Redesigning a three-helix minibinder against an archaeal cobalamin-binding protein

The target is a cobalamin-binding protein from Archaea, possibly one domain of a longer chain; proteins of this family hold vitamin B12-type cofactors.

Target sequence: MSTEEILAGLAKAVIDGDTDKAVQLANKVLEARLDPYKAMMDGCGAGMKVVGEKYQNGEMFIPEILLSAEAMYAVMDILGPHIRVEDIPYTGKVVAGVIEGDIHDIGKNLLVMLLKASGFEVVDLGRDVAVKDFVQKAKDEKAEIIAMSTLMTTTAPGMKRVIDILQEEGIRDKVKTIIGGAAVSKEFAKTIGADAYGEEVADGIKIIKDLMMAIKRGR

The binder is a minibinder of 64 residues, folded as three helices joined by loops.

Starting design: MNEQLKSLIERLRNPDVGEWEGKFLFIDIASLLYNDPDLSEEERRQADEAMKGFFERRREEKRR

Modelled complex:
Amino acid sequence: MSTEEILAGLAKAVIDGDTDKAVQLANKVLEARLDPYKAMMDGCGAGMKVVGEKYQNGEMFIPEILLSAEAMYAVMDILGPHIRVEDIPYTGKVVAGVIEGDIHDIGKNLLVMLLKASGFEVVDLGRDVAVKDFVQKAKDEKAEIIAMSTLMTTTAPGMKRVIDILQEEGIRDKVKTIIGGAAVSKEFAKTIGADAYGEEVADGIKIIKDLMMAIKRGR
Amino acid sequence: MNEQLKSLIERLRNPDVGEWEGKFLFIDIASLLYNDPDLSEEERRQADEAMKGFFERRREEKRR
Repeated sequence: MSTEEILAGLAKAVIDGDTDKAVQLANKVLEARLDPYKAMMDGCGAGMKVVGEKYQNGEMFIPEILLSAEAMYAVMDILGPHIRVEDIPYTGKVVAGVIEGDIHDIGKNLLVMLLKASGFEVVDLGRDVAVKDFVQKAKDEKAEIIAMSTLMTTTAPGMKRVIDILQEEGIRDKVKTIIGGAAVSKEFAKTIGADAYGEEVADGIKIIKDLMMAIKRGR
Repeated sequence: MNEQLKSLIERLRNPDVGEWEGKFLFIDIASLLYNDPDLSEEERRQADEAMKGFFERRREEKRR
């Protein structure tokens, strides 16, 4: 099959919510050694654009959208591990989680989802993540960035403890940190020594790309 | 309003949201609408308007 046929097939499988077909085509991308990033962006992405337009026009409804999303996520799970930094110059590995004591994870889940769609490899620790587990997991996975979120002022100080542990272990300069969530601010990020602050999820994606580029230039 | 839903809607309505980011916000709002039986009719209406509005804005920007 040609690249264009596979991309069109992925878009159609997403529109139809046909996860089995989407997975078959994702495997064909790998077997044919086609660009997995292009397959995600121009295949699945094109399909989701049509889904959104159909929803706007009253031609698709929420249950159908969720089937389309399932098909797209299945393709992302297959292709994601095969996307390389040199294929997408601003990507790498991010450890993401909600700080210990906080269970509000929608913003973190959205960031994780958008990073994966942009080609990042994301280690999602979930919510109520122990401070030491951020650091340990970043070491185990050789992640370049730790992303931390909270919606509660009482849990926000845990973000400083993550940074302090990175310093104590002598790896602070090897791992960049970004914080986000309604309970934190740019001033708080500066106070605790975080590398960046994301006011909104869209800001977070751009900032993570910029941080990853800076890491890659320094190596 | 559900604080999580409010946050997603506000982000999706932001004119600086990227096309891919908007698609995932669209999906996450849809998932919340489907899975949370306690959302009010007004919350559901606000979510629907934000979801449709995002794609309407992207179409208008493309035409220009």

How does this starting design sit on the target? The model cannot place it with confidence, so its contacts are not a safe guide. Every structure and every outcome below is a computer prediction, and none has been tested at the bench. Each variant is compared with the parent sequence, meaning the best design so far.

1. Would you expect K62->E to help this binder engage the target? Residue 62 lies near the end of helix 3, and with no reliable placement, the old lysine's contacts are unknown. Yes, it is predicted to help, and the variant becomes the parent sequence. The new E62 forms a salt bridge with the target's K49, although the target's E53, of like charge, is close by. The likely reason is charge: a glutamate can pair with K49, where a lysine would be repelled.

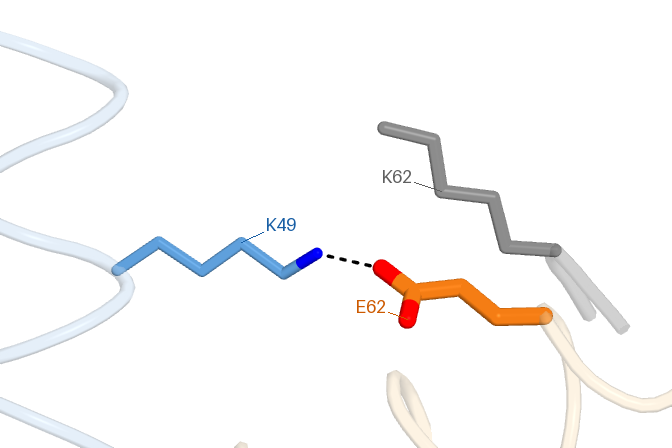
Close-up of K62->E with the target's K49; the old side chain is gray, the new one orange and the target blue. Here and below, any dashes link polar atoms that lie close in one sampled model; the description keeps to bonds found in a majority of the models.

2. Is the variant carrying both S7->N and K23->Y a stronger binder than the parent sequence? In helix 1, S7 hydrogen-bonds to the backbone of the target's L151. In helix 2, K23 hydrogen-bonds to the backbone of the target's G45 and lies against G45, M48 and K49. Yes, it is predicted to be stronger, and both substitutions are kept. N7 and Y23 preserve those hydrogen bonds; N7 also packs against L151, and Y23 against M48. Nearby, the binder's F26 trades the target's G52 for V51, and F55 leaves K49. Perhaps an uncharged aromatic ring suits M48 better than a lysine does, but the pair was tried together, so neither substitution can claim the gain.

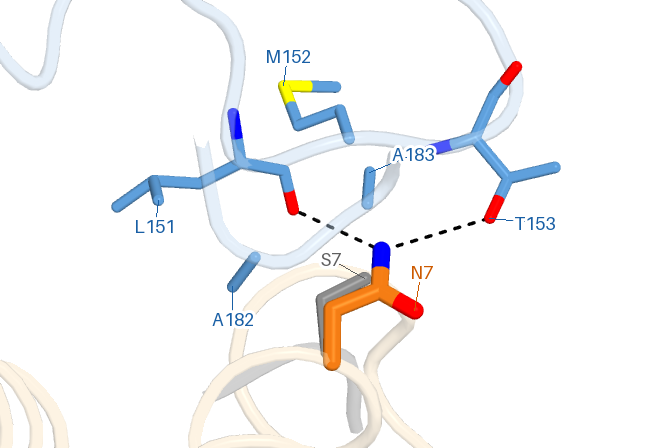
Close-up of S7->N with the target's L151, M152, T153, A182 and A183.

3. I would appreciate it if you could let me know whether the E19->L substitution tends to improve or spoil binding to the target. E19, near the start of helix 2, forms a salt bridge with the target's K49. It seems to do neither: predicted binding is about the same, and the parent sequence stands. L19 finds no lasting contact. The loss may be cheap because the binder's E62 can also pair with K49.

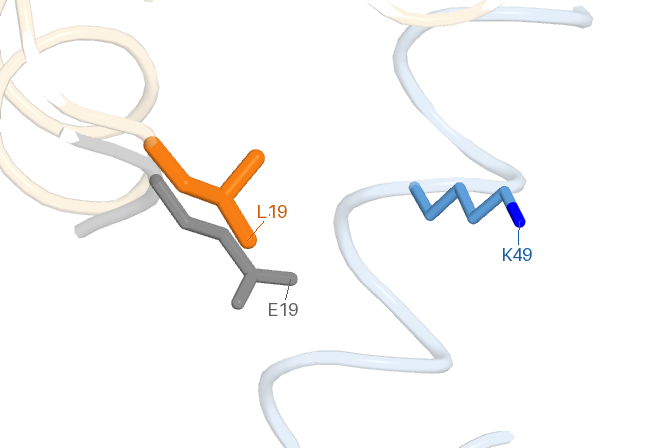
Close-up of E19->L with the target's K49.

4. Suppose S31->E were present. Would this binder become a poorer binder of the target? S31, in helix 2, only grazes the target's L66. No, it is predicted to be about as good as before, and the serine stays. E31 grazes L66 and I106 just as lightly. A side chain this marginal probably has little influence, charged or not.

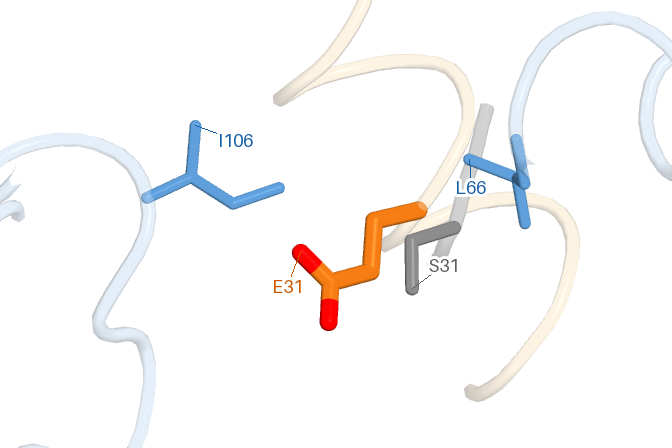
Close-up of S31->E with the target's L66 and I106.

5. Explain what G18->H together with K52->Q does to the binding of the binder. G18, in the loop before helix 2, brushes the target's E200, while K52, in helix 3, packs against the target's Y55 and Q56. The pair is predicted to leave binding unchanged, and neither substitution is kept. H18 makes no lasting contact. Q52 keeps its packing, and its own backbone now hydrogen-bonds to the target's Q56. The binder's F55 also reaches Q56, while R59 loses its hydrogen bond there. These small gains and losses may cancel out.

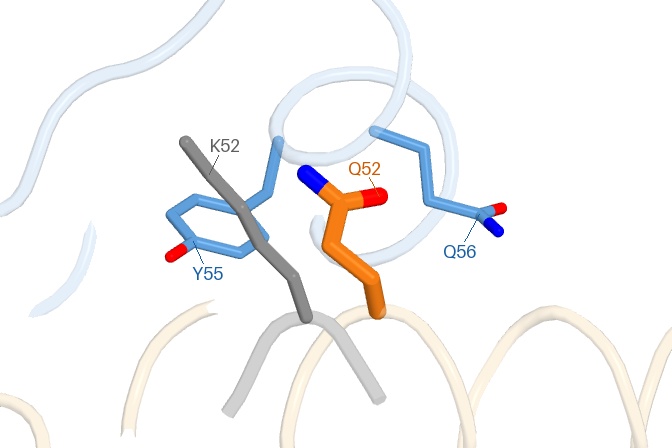
Close-up of K52->Q with the target's Y55 and Q56.

6. I'm deciding whether to order the F55->Y variant of this binder. Does it bind the target better or worse than the parent sequence? F55, in helix 3, packs against the target's G52. Worse: binding is predicted to drop, and the phenylalanine stays. The binder's new Y55 does gain a hydrogen bond to the backbone of the target's M48, and it packs against K49 and G52. Y23 also picks up G45. However, the binder's F26 loses the target's M48 and V51, and that lost hydrophobic packing probably outweighs the new polar contact.

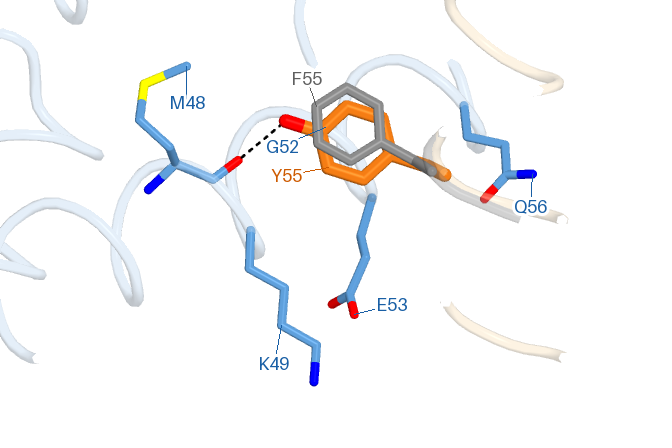
Close-up of F55->Y with the target's M48, K49, G52, E53 and Q56.

7. Would you expect E19->A to help this binder engage the target? As before, E19 holds a salt bridge with the target's K49. No, engagement is predicted to be essentially unaffected, and E19 remains. A19 merely skims the target's E200. The binder's W20 loses M40, while Y23 gains G45 and F26 gains G52. Like leucine, alanine gives up the salt bridge without a visible penalty, which again suggests that this charge pair is not decisive.

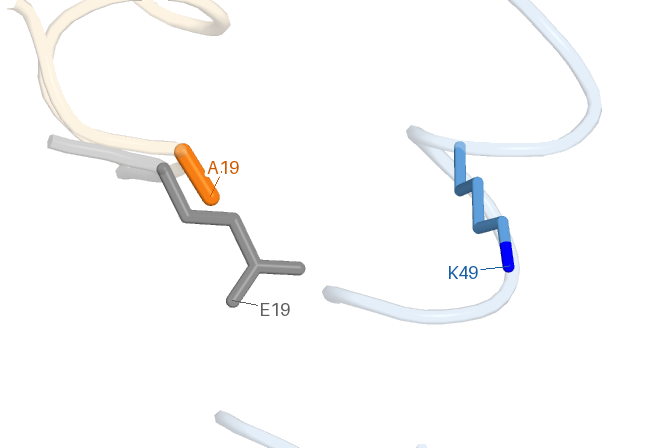
Close-up of E19->A with the target's K49.

8. Is the F26->Y variant a stronger binder than the parent sequence? F26, in the middle of helix 2, packs against the target's M48, V51, Y55 and I65. No, it is predicted to be weaker, and F26 is retained. Y26 keeps only I65. Some neighbors compensate: the binder's Y23 reaches G45, M51 reaches I62 and F55 reaches M48. The added hydroxyl is probably unwelcome on such a largely hydrophobic patch.

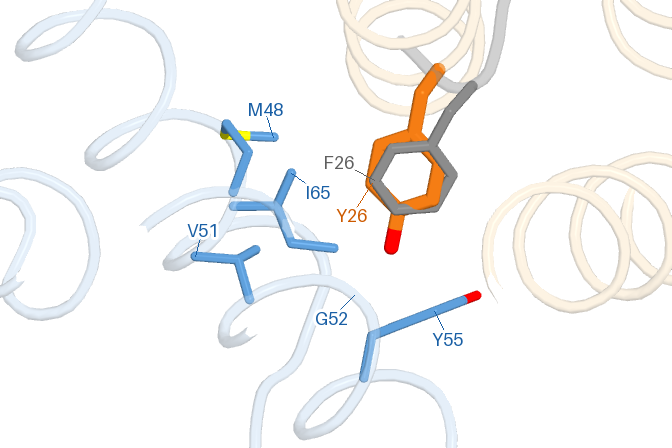
Close-up of F26->Y with the target's M48, V51, G52, Y55 and I65.

9. I would appreciate it if you could let me know whether the Y23->W substitution tends to improve or spoil binding to the target. Y23, in helix 2, hydrogen-bonds to the backbone of the target's G45 and packs against M48. It is predicted to spoil it, so the tyrosine stays. W23 still packs against M48, but the hydrogen bond to G45 is gone, and the binder's F26 loses V51. The likely lesson is that an aromatic ring is not enough here; the polar group matters too.

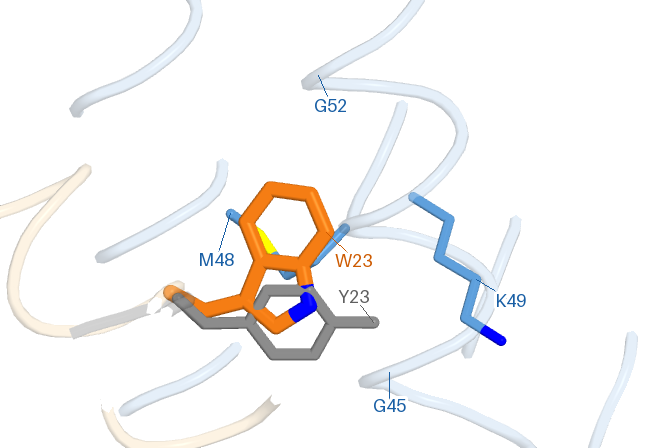
Close-up of Y23->W with the target's G45, M48, K49 and G52.

10. Suppose R11->I and F26->V were both present. Would this binder become a poorer binder of the target? R11, in helix 1, packs against the target's A182, forms a salt bridge with E199 and hydrogen-bonds to that residue's backbone. F26 packs against M48, V51, Y55 and I65. No, it is predicted to be about as good as before, and the parent sequence is unchanged. I11 packs against the target's L151, M152, A182 and A183, whereas V26 has no lasting contact. The binder's N7 gains M152, A30 gains L66 and L33 gains I62, while I27 loses M48. New hydrophobic contacts may be making up for those lost at 26, but the pair cannot be untangled.

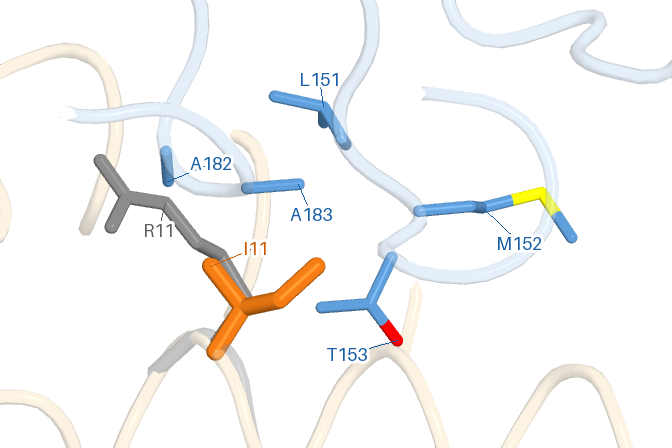
Close-up of R11->I, the old binder laid onto the new pose, with the target's L151, M152, T153, A182 and A183.

11. Explain what K52->E does to the binding of the binder. K52, in helix 3, packs against the target's Y55 and Q56. It is predicted to impair binding, and the lysine stays. The contacts do not explain this: E52 keeps both neighbors, its backbone gains a hydrogen bond to Q56, and the binder's L33 reaches I62. Glutamine, tried here earlier alongside G18->H, showed the same contacts without a drop, so the negative charge is the likelier culprit.

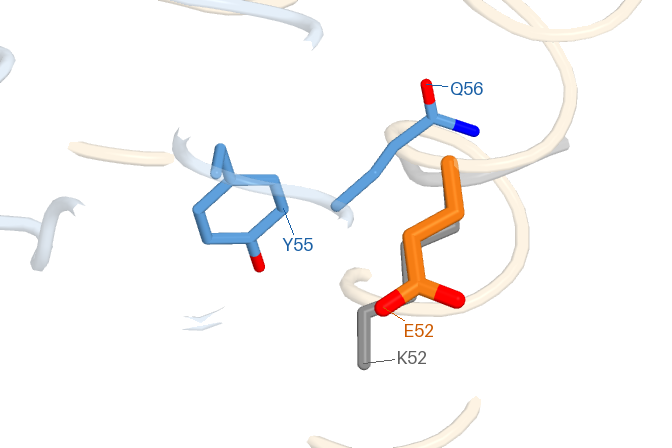
Close-up of K52->E with the target's Y55 and Q56.

12. I'm deciding whether to order the E21->N variant of this binder. Does it bind the target better or worse than the parent sequence? E21, in helix 2, packs against the target's E200. Better: binding is predicted to improve by a large margin, and N21 is carried forward. The whole binder shifts on the target. N21 now packs against Y90 and T91 and hydrogen-bonds to both the side chain and the backbone of T91. The binder's W20 gains P89, and F24 gains Y90 and K216 while leaving I106 and L110; Q4 loses H104. Removing a negative charge that sat beside E200 may have helped to free the binder for this new placement.

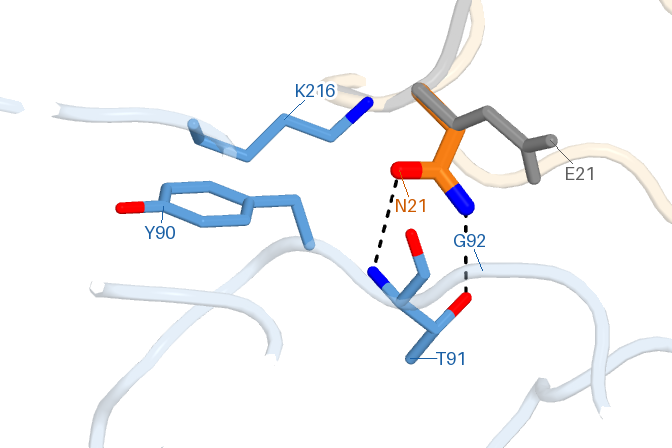
Close-up of E21->N, the old binder laid onto the new pose, with the target's Y90, T91, G92 and K216.

13. Would you expect E3->P together with R58->L to help this binder engage the target? Neither E3, in helix 1, nor R58, in helix 3, has a lasting contact with the target. No, engagement is predicted to be much the same, and neither substitution is kept. P3 still touches nothing for long, and L58 just grazes the target's K49. Both positions probably lie too far out to matter much.

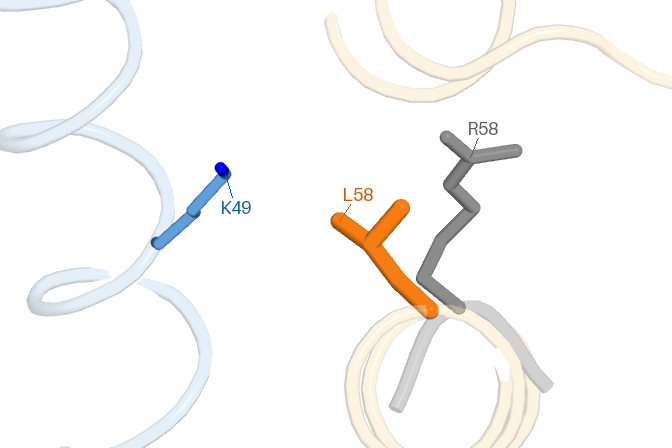
Close-up of R58->L with the target's K49.

14. Is the variant with Q4->E and E56->Q a stronger binder than the parent sequence? In helix 1, Q4 brushes the target's K142; in helix 3, the binder's E56 brushes the target's Q56. No, the two are predicted to be equivalent, and the parent sequence stands. E4 touches K142 as lightly as before, while the binder's new Q56 hydrogen-bonds to the target's Q56. The contacts do not show why that extra bond brings no benefit.

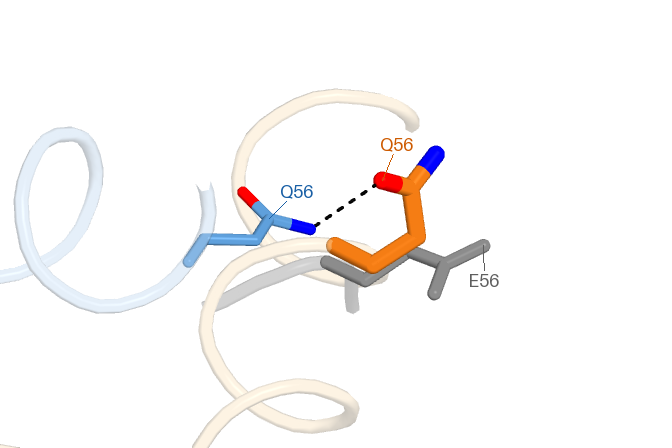
Close-up of E56->Q with the target's Q56.

15. I would appreciate it if you could let me know whether the F24->M substitution tends to improve or spoil binding to the target. F24, in helix 2, packs against the target's M72, Y73, M76, Y90 and K216. It is predicted to spoil it, so F24 stays. M24 keeps only M72 and Y73. The binder's Y23 gains G45, but E19 loses its salt bridge with K49. A slimmer side chain without an aromatic ring probably covers this surface less well.

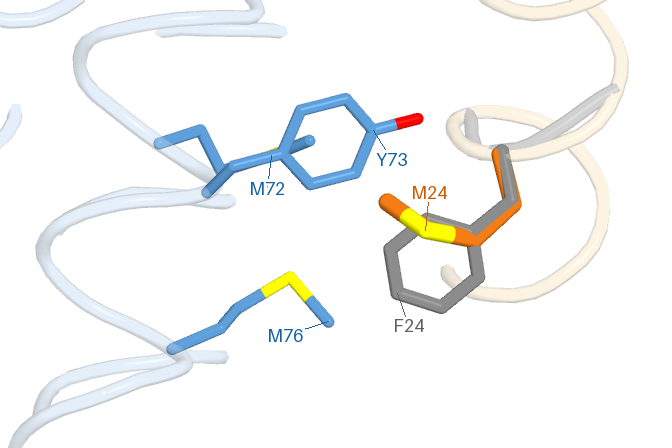
Close-up of F24->M, the old binder laid onto the new pose, with the target's M72, Y73 and M76.

Which sequence comes out best? It is the starting design with K62->E, S7->N, K23->Y and E21->N. It is predicted to bind far better than the start, and the model now places it with confidence.

Final design: MNEQLKNLIERLRNPDVGEWNGYFLFIDIASLLYNDPDLSEEERRQADEAMKGFFERRREEERR

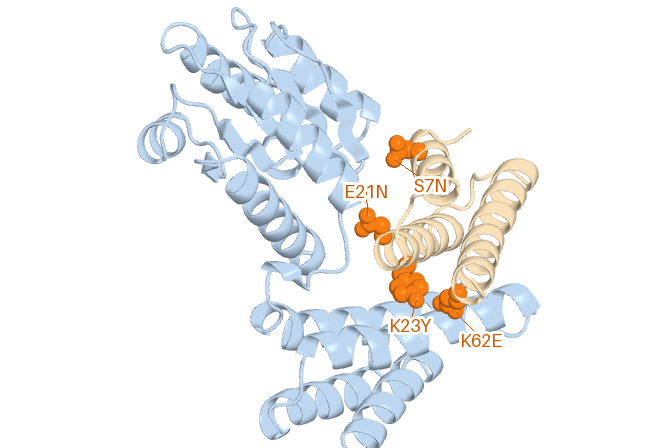
The whole final complex, with the target pale blue, the binder pale orange and the side chains that differ from the start shown as orange spheres.

What does this target want from a binder? The predictions favor a helix 2 that presents a hydrophobic, largely aromatic face. W20, F24, F26 and I27 cover a surface that includes the target's M40, M41, M48, M72 and Y73, while A30 and Y34 extend it to I62, P63 and L66. Position 24 favors phenylalanine over methionine. Position 26 favors phenylalanine over tyrosine; valine was tried only alongside R11->I, so its own effect is unknown.

Polar groups pay off in particular places. Position 23 favors tyrosine, which combines a ring with a hydrogen bond to G45, over tryptophan. Position 21 favors asparagine, which bonds to T91, over glutamate. In helix 3, position 55 favors phenylalanine over tyrosine, and position 52 is best kept free of negative charge.

Charge should match the neighborhood. E62 and E19 both pair with the target's K49, though E19 seemed dispensable when tested, before the binder shifted. In the final placement R11 pairs with the target's E121 and E144, despite K93 nearby. Positions 3, 4, 31, 56 and 58 look tolerant, with the caution that all but 31 were changed only in pairs.

The broader lesson is to count what the neighbors lose as well as what the new side chain gains, and to reread the contacts whenever the binder moves.